User: How does this minibinder sit on its target, a methyltransferase type 11 domain-containing protein from the TACK group?
Target: MLDLLNKIFIWLQRWVQGIPSGLAHLYDRLATRYLEPSYEHIVEELRDKTSGEGLIVEVGCGTGKLLLKIAETLKPMSVMGIDISRAMIELSKRNLSRSRSRGLVDLILADAHNMPIRNQCVDLILSTSTLHHIRQPKRFFDECARVLKEDGEAWIYEFSHDAEYEDLRAIKTPRIFLKILAALHGIPRRIFEKGYIKKALENGGYRYKISYQGAVTKLILGKT
Starting design: MTEKEKKLFKKMADFLSEYGGIYFVPDEEDIDDPEFIAKKVKRIFEVSSEEDLLNLLDKNSDNFSDEEYEELAEFIIEFAKKYV

Here is the predicted structure of the unmutated complex.
Amino acid sequence: MLDLLNKIFIWLQRWVQGIPSGLAHLYDRLATRYLEPSYEHIVEELRDKTSGEGLIVEVGCGTGKLLLKIAETLKPMSVMGIDISRAMIELSKRNLSRSRSRGLVDLILADAHNMPIRNQCVDLILSTSTLHHIRQPKRFFDECARVLKEDGEAWIYEFSHDAEYEDLRAIKTPRIFLKILAALHGIPRRIFEKGYIKKALENGGYRYKISYQGAVTKLILGKT
Amino acid sequence: MTEKEKKLFKKMADFLSEYGGIYFVPDEEDIDDPEFIAKKVKRIFEVSSEEDLLNLLDKNSDNFSDEEYEELAEFIIEFAKKYV
Repeated sequence: MLDLLNKIFIWLQRWVQGIPSGLAHLYDRLATRYLEPSYEHIVEELRDKTSGEGLIVEVGCGTGKLLLKIAETLKPMSVMGIDISRAMIELSKRNLSRSRSRGLVDLILADAHNMPIRNQCVDLILSTSTLHHIRQPKRFFDECARVLKEDGEAWIYEFSHDAEYEDLRAIKTPRIFLKILAALHGIPRRIFEKGYIKKALENGGYRYKISYQGAVTKLILGKT
Repeated sequence: MTEKEKKLFKKMADFLSEYGGIYFVPDEEDIDDPEFIAKKVKRIFEVSSEEDLLNLLDKNSDNFSDEEYEELAEFIIEFAKKYV
């Protein structure tokens, strides 16, 4: 019977979104270890892609760990974090306040479907483990395209349970354990179906590329 | 900056934080530092449209006296002339 698992699942989702502070750190460590891309790898990709100037926006910035790493390693890039959760913004402020690079970072409490950012001013959008919370993927992609400069890109990373078995073995994590964590993370199954994300993209007029990096989908979205 | 400019940047920062959902991450020694506040407000104005800022003010107009409303509206309009 799935009833107990559904109760645990709902409880953990509430826990993540309205967290008592001590338990948020445990969840963050587990999600980071098993479901998220390496922030070190993302920063290396950014260094190869960017000139070290301009604006990076992270949608779904969570506790600010990626924001901090970018601000500390890719100076003088300006960085903005967007999150809909006040609790995440507060945690991000705490983490960032200890850095000498905190002056390069701003935080915005906002819905990703309607970013308070003008057209064509962002060089790069990052989003990690956030797409599964997005109720209207096409509207989110439209907002990304709207705020991006003509040559700007959005890099969107999300766990994909349709990753091939060999990809899972390469990360040395049992497939069943990844499925359990993905279910607890609240990822709808339709996000992992081939074609779902493609359907949201096909009528939008975007240039895009989808690839799999271990258990993680990387979507690169650009303007036409 | 003049004392009038410092006060006005502070009022705008408070408006953006209270009604705009914008959180500035201060240095430990820079809490309430007028130069830090001005830098952050200017950064937000570089990525925000004048129309969106005026609409935000209008939506919250009942929370301001007429004098406060006019002061903030003038700031938004004049800032665009200086930096656009």

Advisor: The binder's loop from G21 to D27 runs along the target's strand at L107 and L109, pairing backbones and reaching target R86, K93, L96 and R102. In the binder's third helix, K40 meets target D106, R43 meets target S78, and V47 rests against target M80 and C121. All structures and outcomes here are computed, not measured.

User: Binder K10 and M12, in the first helix, make no lasting target contact. Is predicted binding up, down or flat with K10R+M12F?

Advisor: Up, so this becomes the reference. Neither new residue reaches the target, and binder F45 and S48 lose backbone hydrogen bonds to target R118, so the contacts don't explain the gain.

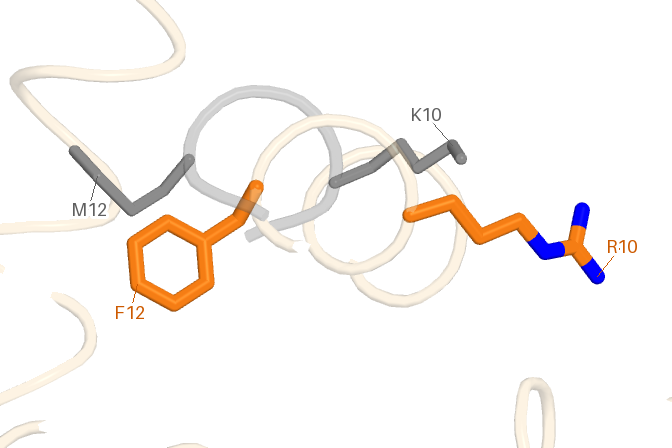
K10R+M12F has no target residue near enough to draw; close-ups show old side chains gray, new ones orange and target residues blue. In every panel, a dashed line is a polar contact in that particular model; a bond that most other predictions lack is treated as absent in the text.

User: Binder F24 grazes target D106, V25 lies against target L96, S97, R102 and L107, and K39 meets target G103. Explain what F24Y+V25D+K39Y does.

Advisor: It greatly impairs predicted binding, leaving no reliable pose. Burying aspartate's charge against leucines is a plausible cause, though the edits aren't separated.

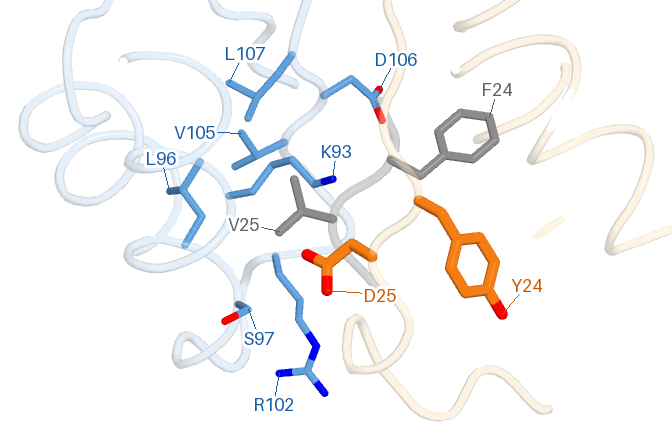
V25D and F24Y, overlaid on the reference pose near target L96, D106 and L107.

User: Binder E46 hydrogen-bonds to target R118 through its backbone. Does E46K improve binding?

Advisor: No, the prediction is far worse, and the binder's placement becomes uncertain. Lysine could form the same backbone bond, so that contact doesn't explain it.

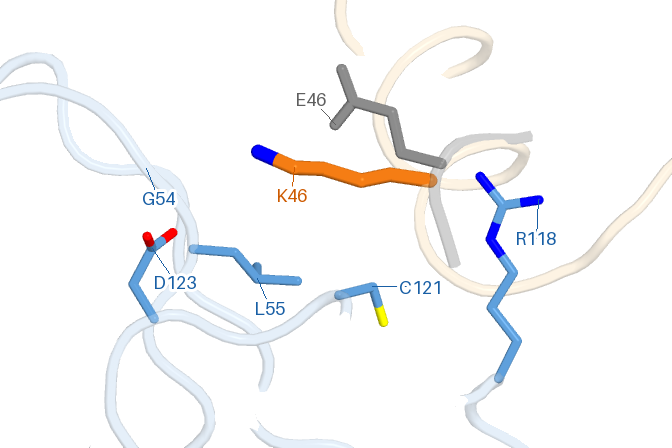
E46K near target L55, R118 and C121.

User: Binder V47 touches target M80 and C121 and pairs backbones with R118. Up, down or flat for V47L?

Advisor: Sharply down, as modelled. Leucine keeps M80 and the backbone pairing but loses C121, although binder F45 regains its bond to R118. The spot probably suits a compact side chain.

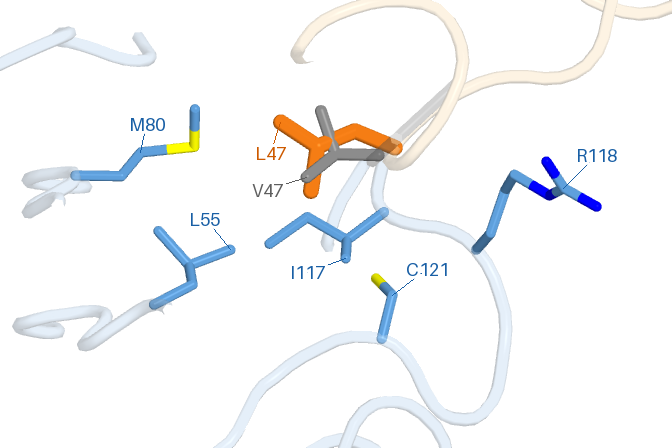
V47L beside target M80, R118 and C121.

User: Binder V25 sits against target L96 and L107, and D27 forms a salt bridge with target R102. What does V25T+D27E do?

Advisor: It severely weakens predicted binding, and no dependable pose emerges. Threonine brings a hydroxyl to a greasy patch, and glutamate moves the charge outward; either could be responsible.

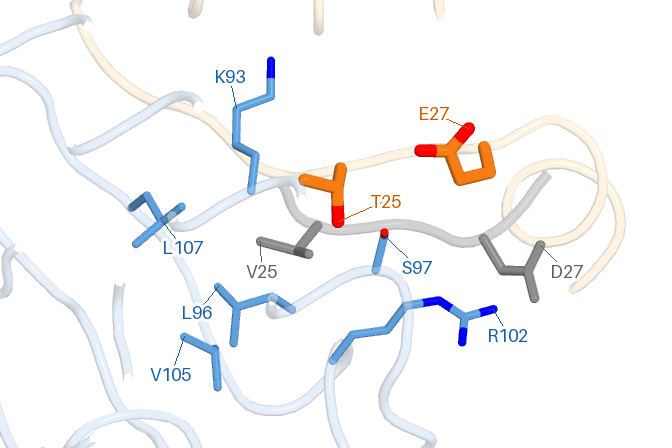
V25T+D27E with target L96, R102 and L107.

User: Binder K39 leans on target G103. Does K39N help?

Advisor: No, predicted binding is worse. Asparagine, perhaps too short, loses that contact, and the hydrogen bond to G103's backbone passes from binder K40 to R43.

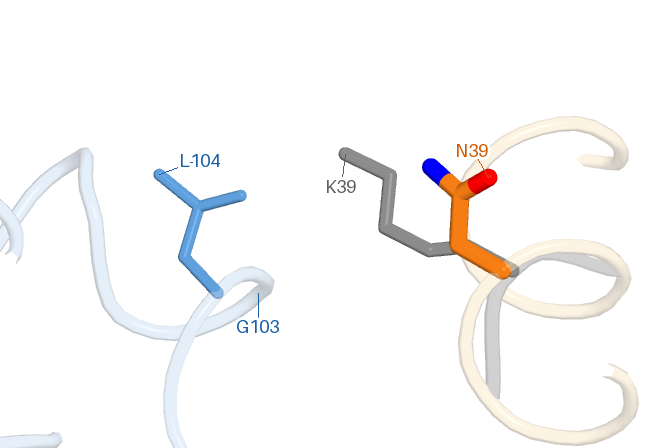
K39N near target G103 and L104.

User: Binder R43 hydrogen-bonds to target S78 and forms a salt bridge with D106, while F45 brushes target R118. Which way does R43W+F45L move binding?

Advisor: Far down in the prediction, with no trustworthy placement. Tryptophan cannot supply arginine's charge, a likely cost, but F45L may contribute.

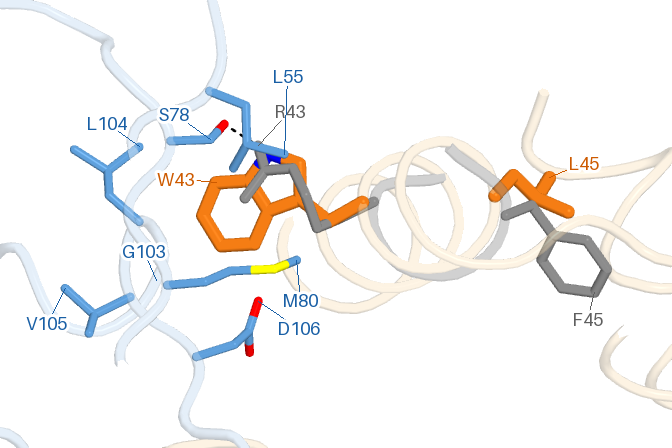
R43W+F45L with target S78, M80 and D106.

User: Binder P26, in the loop, has no persistent target contact. Explain what P26G does.

Advisor: It greatly enhances predicted binding and becomes the reference. G26 hydrogen-bonds through its backbone to target S97, V25's backbone bonds to target D106, and binder D30 reaches target R102. Glycine has the backbone NH and flexibility that proline lacks, which probably lets the loop settle closer.

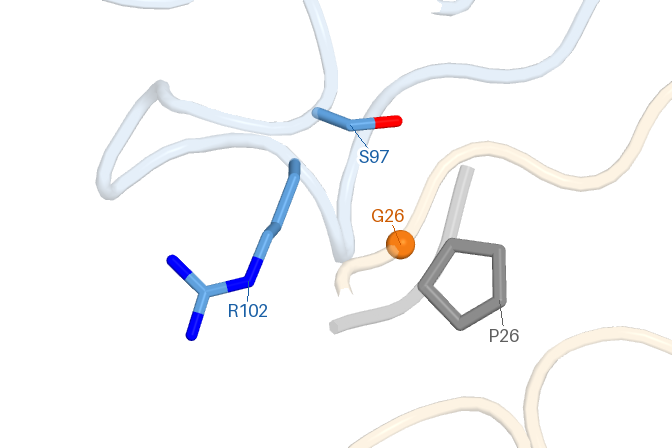
P26G beside target S97 and R102.

User: Binder V25 now also touches target V105, alongside L96 and L107, and F36 rests on target G103. Does V25M+F36Q improve binding?

Advisor: No, it is predicted to be much worse. Methionine keeps most of valine's contacts, but G26's bond to target S97 disappears and glutamine only skims G103. Extra length at 25 may displace the loop, or the lost ring may matter.

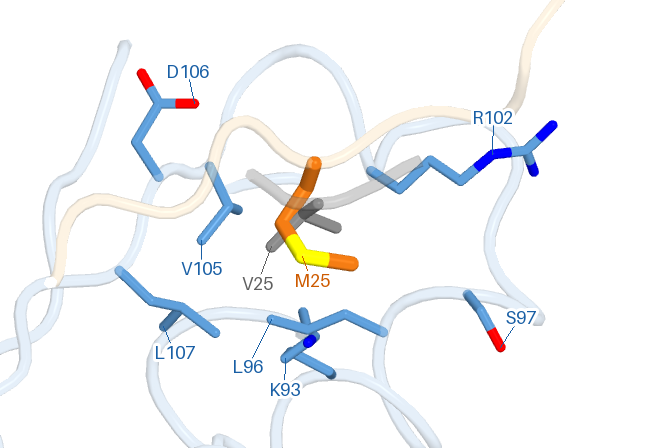
V25M among target K93, L96, V105 and L107.

User: Binder F24 skims target K93 and D106, E46 has its backbone bond to target R118, and V84 makes no regular contact. Up, down or flat for F24L+E46K+V84A?

Advisor: Up in the prediction, making this the reference. L24 settles against D106, K46 keeps the backbone bond, and A84 stays clear. Binder F36 gains contact with target R102, while D27 still touches R102 but loses its salt bridge. Leucine may fit better, but no edit is isolated. Since E46K alone fared badly earlier, its effect seems to depend on context.

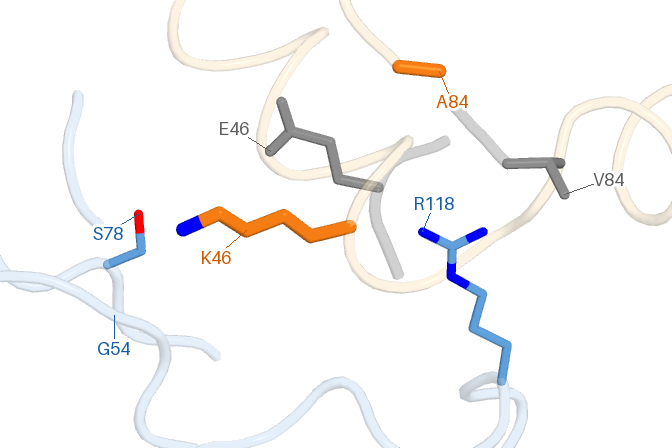
E46K and V84A, with target G54, S78 and R118.

User: Binder V47 now nestles against target M80 and I117. What does V47R do?

Advisor: It strongly impairs predicted binding. Arginine keeps M80 and gains a salt bridge to target D106, but loses I117, and binder R43 stops packing against M80 and D106. As with leucine, a larger residue seems to fit poorly.

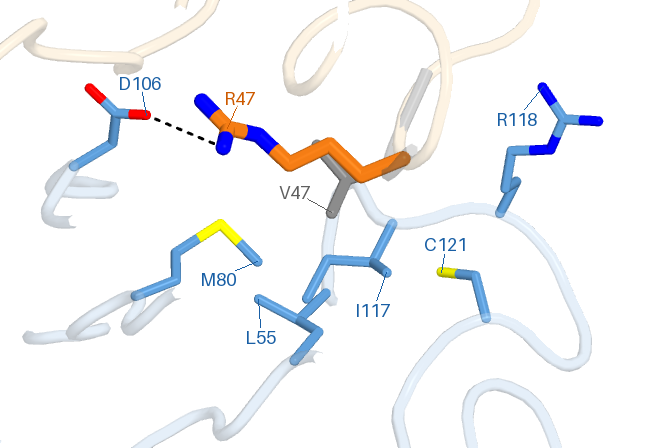
V47R near target M80, D106 and I117.

User: Binder K40 hydrogen-bonds to the backbone of target R102 and V105 and forms a salt bridge with D106. Is K40R an improvement?

Advisor: No, modelled binding is far worse. The salt bridge and V105 bond survive, but the R102 bond goes. Charge alone appears insufficient; lysine's small tip probably fits these backbone carbonyls better.

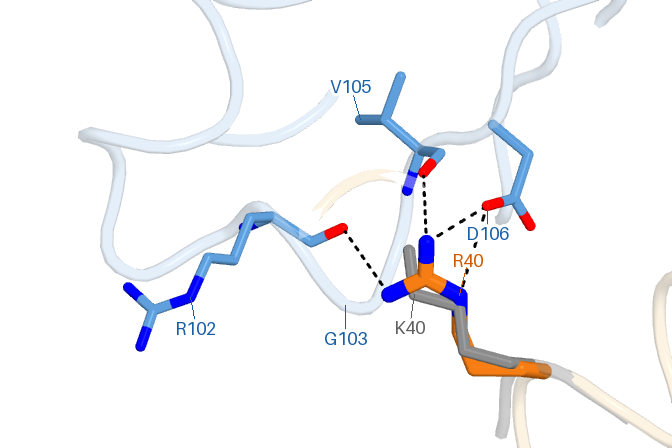
K40R with target R102, V105 and D106.

User: Binder D27 touches target R102, and K40 ties into target R102, V105 and D106. Up, down or flat for D27S+K40N?

Advisor: Steeply down, by prediction. Serine only brushes target S97 and R102, asparagine keeps just a contact with G103, and binder V25 loses its bond to D106. Losing lysine's reach and charge is a likely cause, though D27S may share the blame.

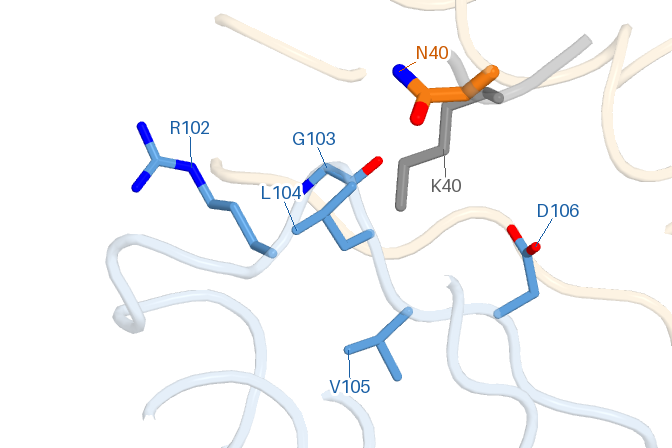
K40N near target G103, V105 and D106.

User: Binder D30 forms a salt bridge with target R102, F36 covers R102 and G103, and S48 grazes target P116 and R118. Explain the effect of D30F+F36L+S48I.

Advisor: It impairs predicted binding. F30 makes no lasting contact, L36 keeps only G103, and I48 remains marginal. Binder D27 leaves R102 for a salt bridge with target K93. R102 thus loses its partners, which may explain the decline.

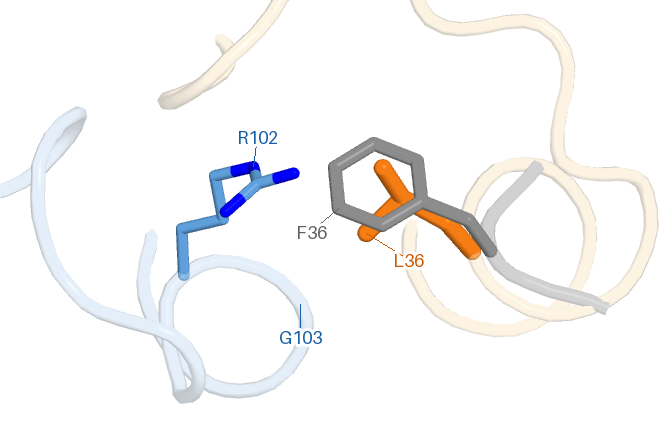
F36L beside target R102 and G103.

User: Binder L24 rests on target D106, V25 touches target L96 and L107 and bonds to D106, and D27 meets target R102. Does L24Q+V25I+D27H improve binding?

Advisor: No, it is expected to be much worse. Glutamine hardly reaches D106 and histidine loses contact. Isoleucine still packs, but the backbone bonds from positions 25 and 26 vanish. The loop seems to shift, though no single edit can be blamed.

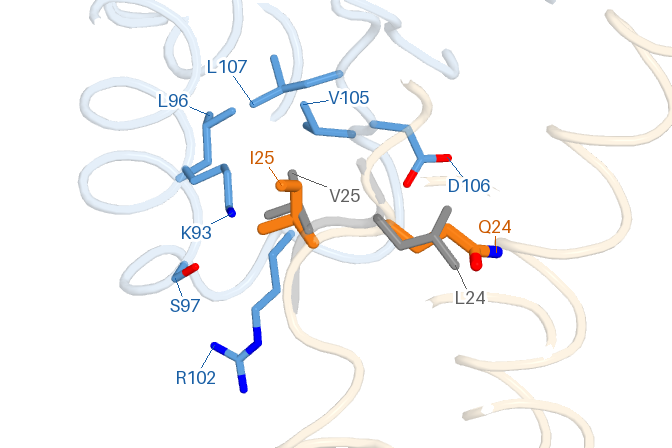
V25I and L24Q with target L96, S97, D106 and L107.

User: Which design is best overall, and what does this target want?

Advisor: The best carries K10R+M12F+F24L+P26G+E46K+V84A, with a confidently modelled interface and far better predicted binding than the start.
Final design: MTEKEKKLFRKFADFLSEYGGIYLVGDEEDIDDPEFIAKKVKRIFKVSSEEDLLNLLDKNSDNFSDEEYEELAEFIIEFAKKYA

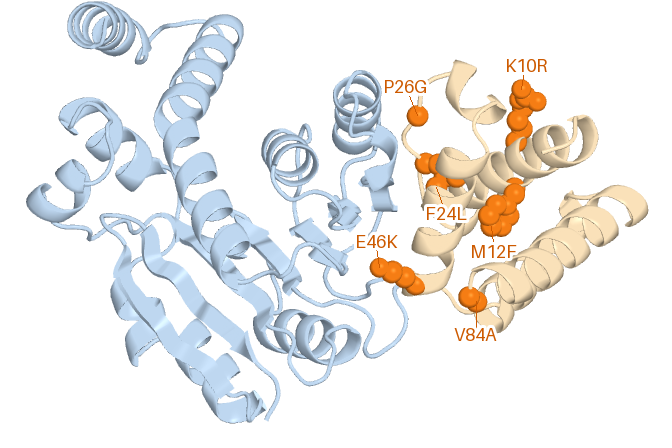
The final complex, with the target pale blue, the binder pale orange and changed side chains as orange spheres.

The predictions favor a loop lying close along the target's strand: binder G21 and Y23 pairing with target L109 and L107, a small hydrophobic V25 against target L96 and L107, and flexible G26 beside target S97. Around target D106 they favor lysine at binder position 40 and arginine at 43, and against target M80 and I117, compact valine at 47. Long K39 also fares better than asparagine.

Acidic D27 and D30 and aromatic F36 surround target R102, and L24 touches target D106, but support for these, as for V25 and R43, comes from combined edits. The predictions discourage proline at 26, larger residues at 47, replacing K40 even with arginine and, less certainly, polar or longer side chains at 25.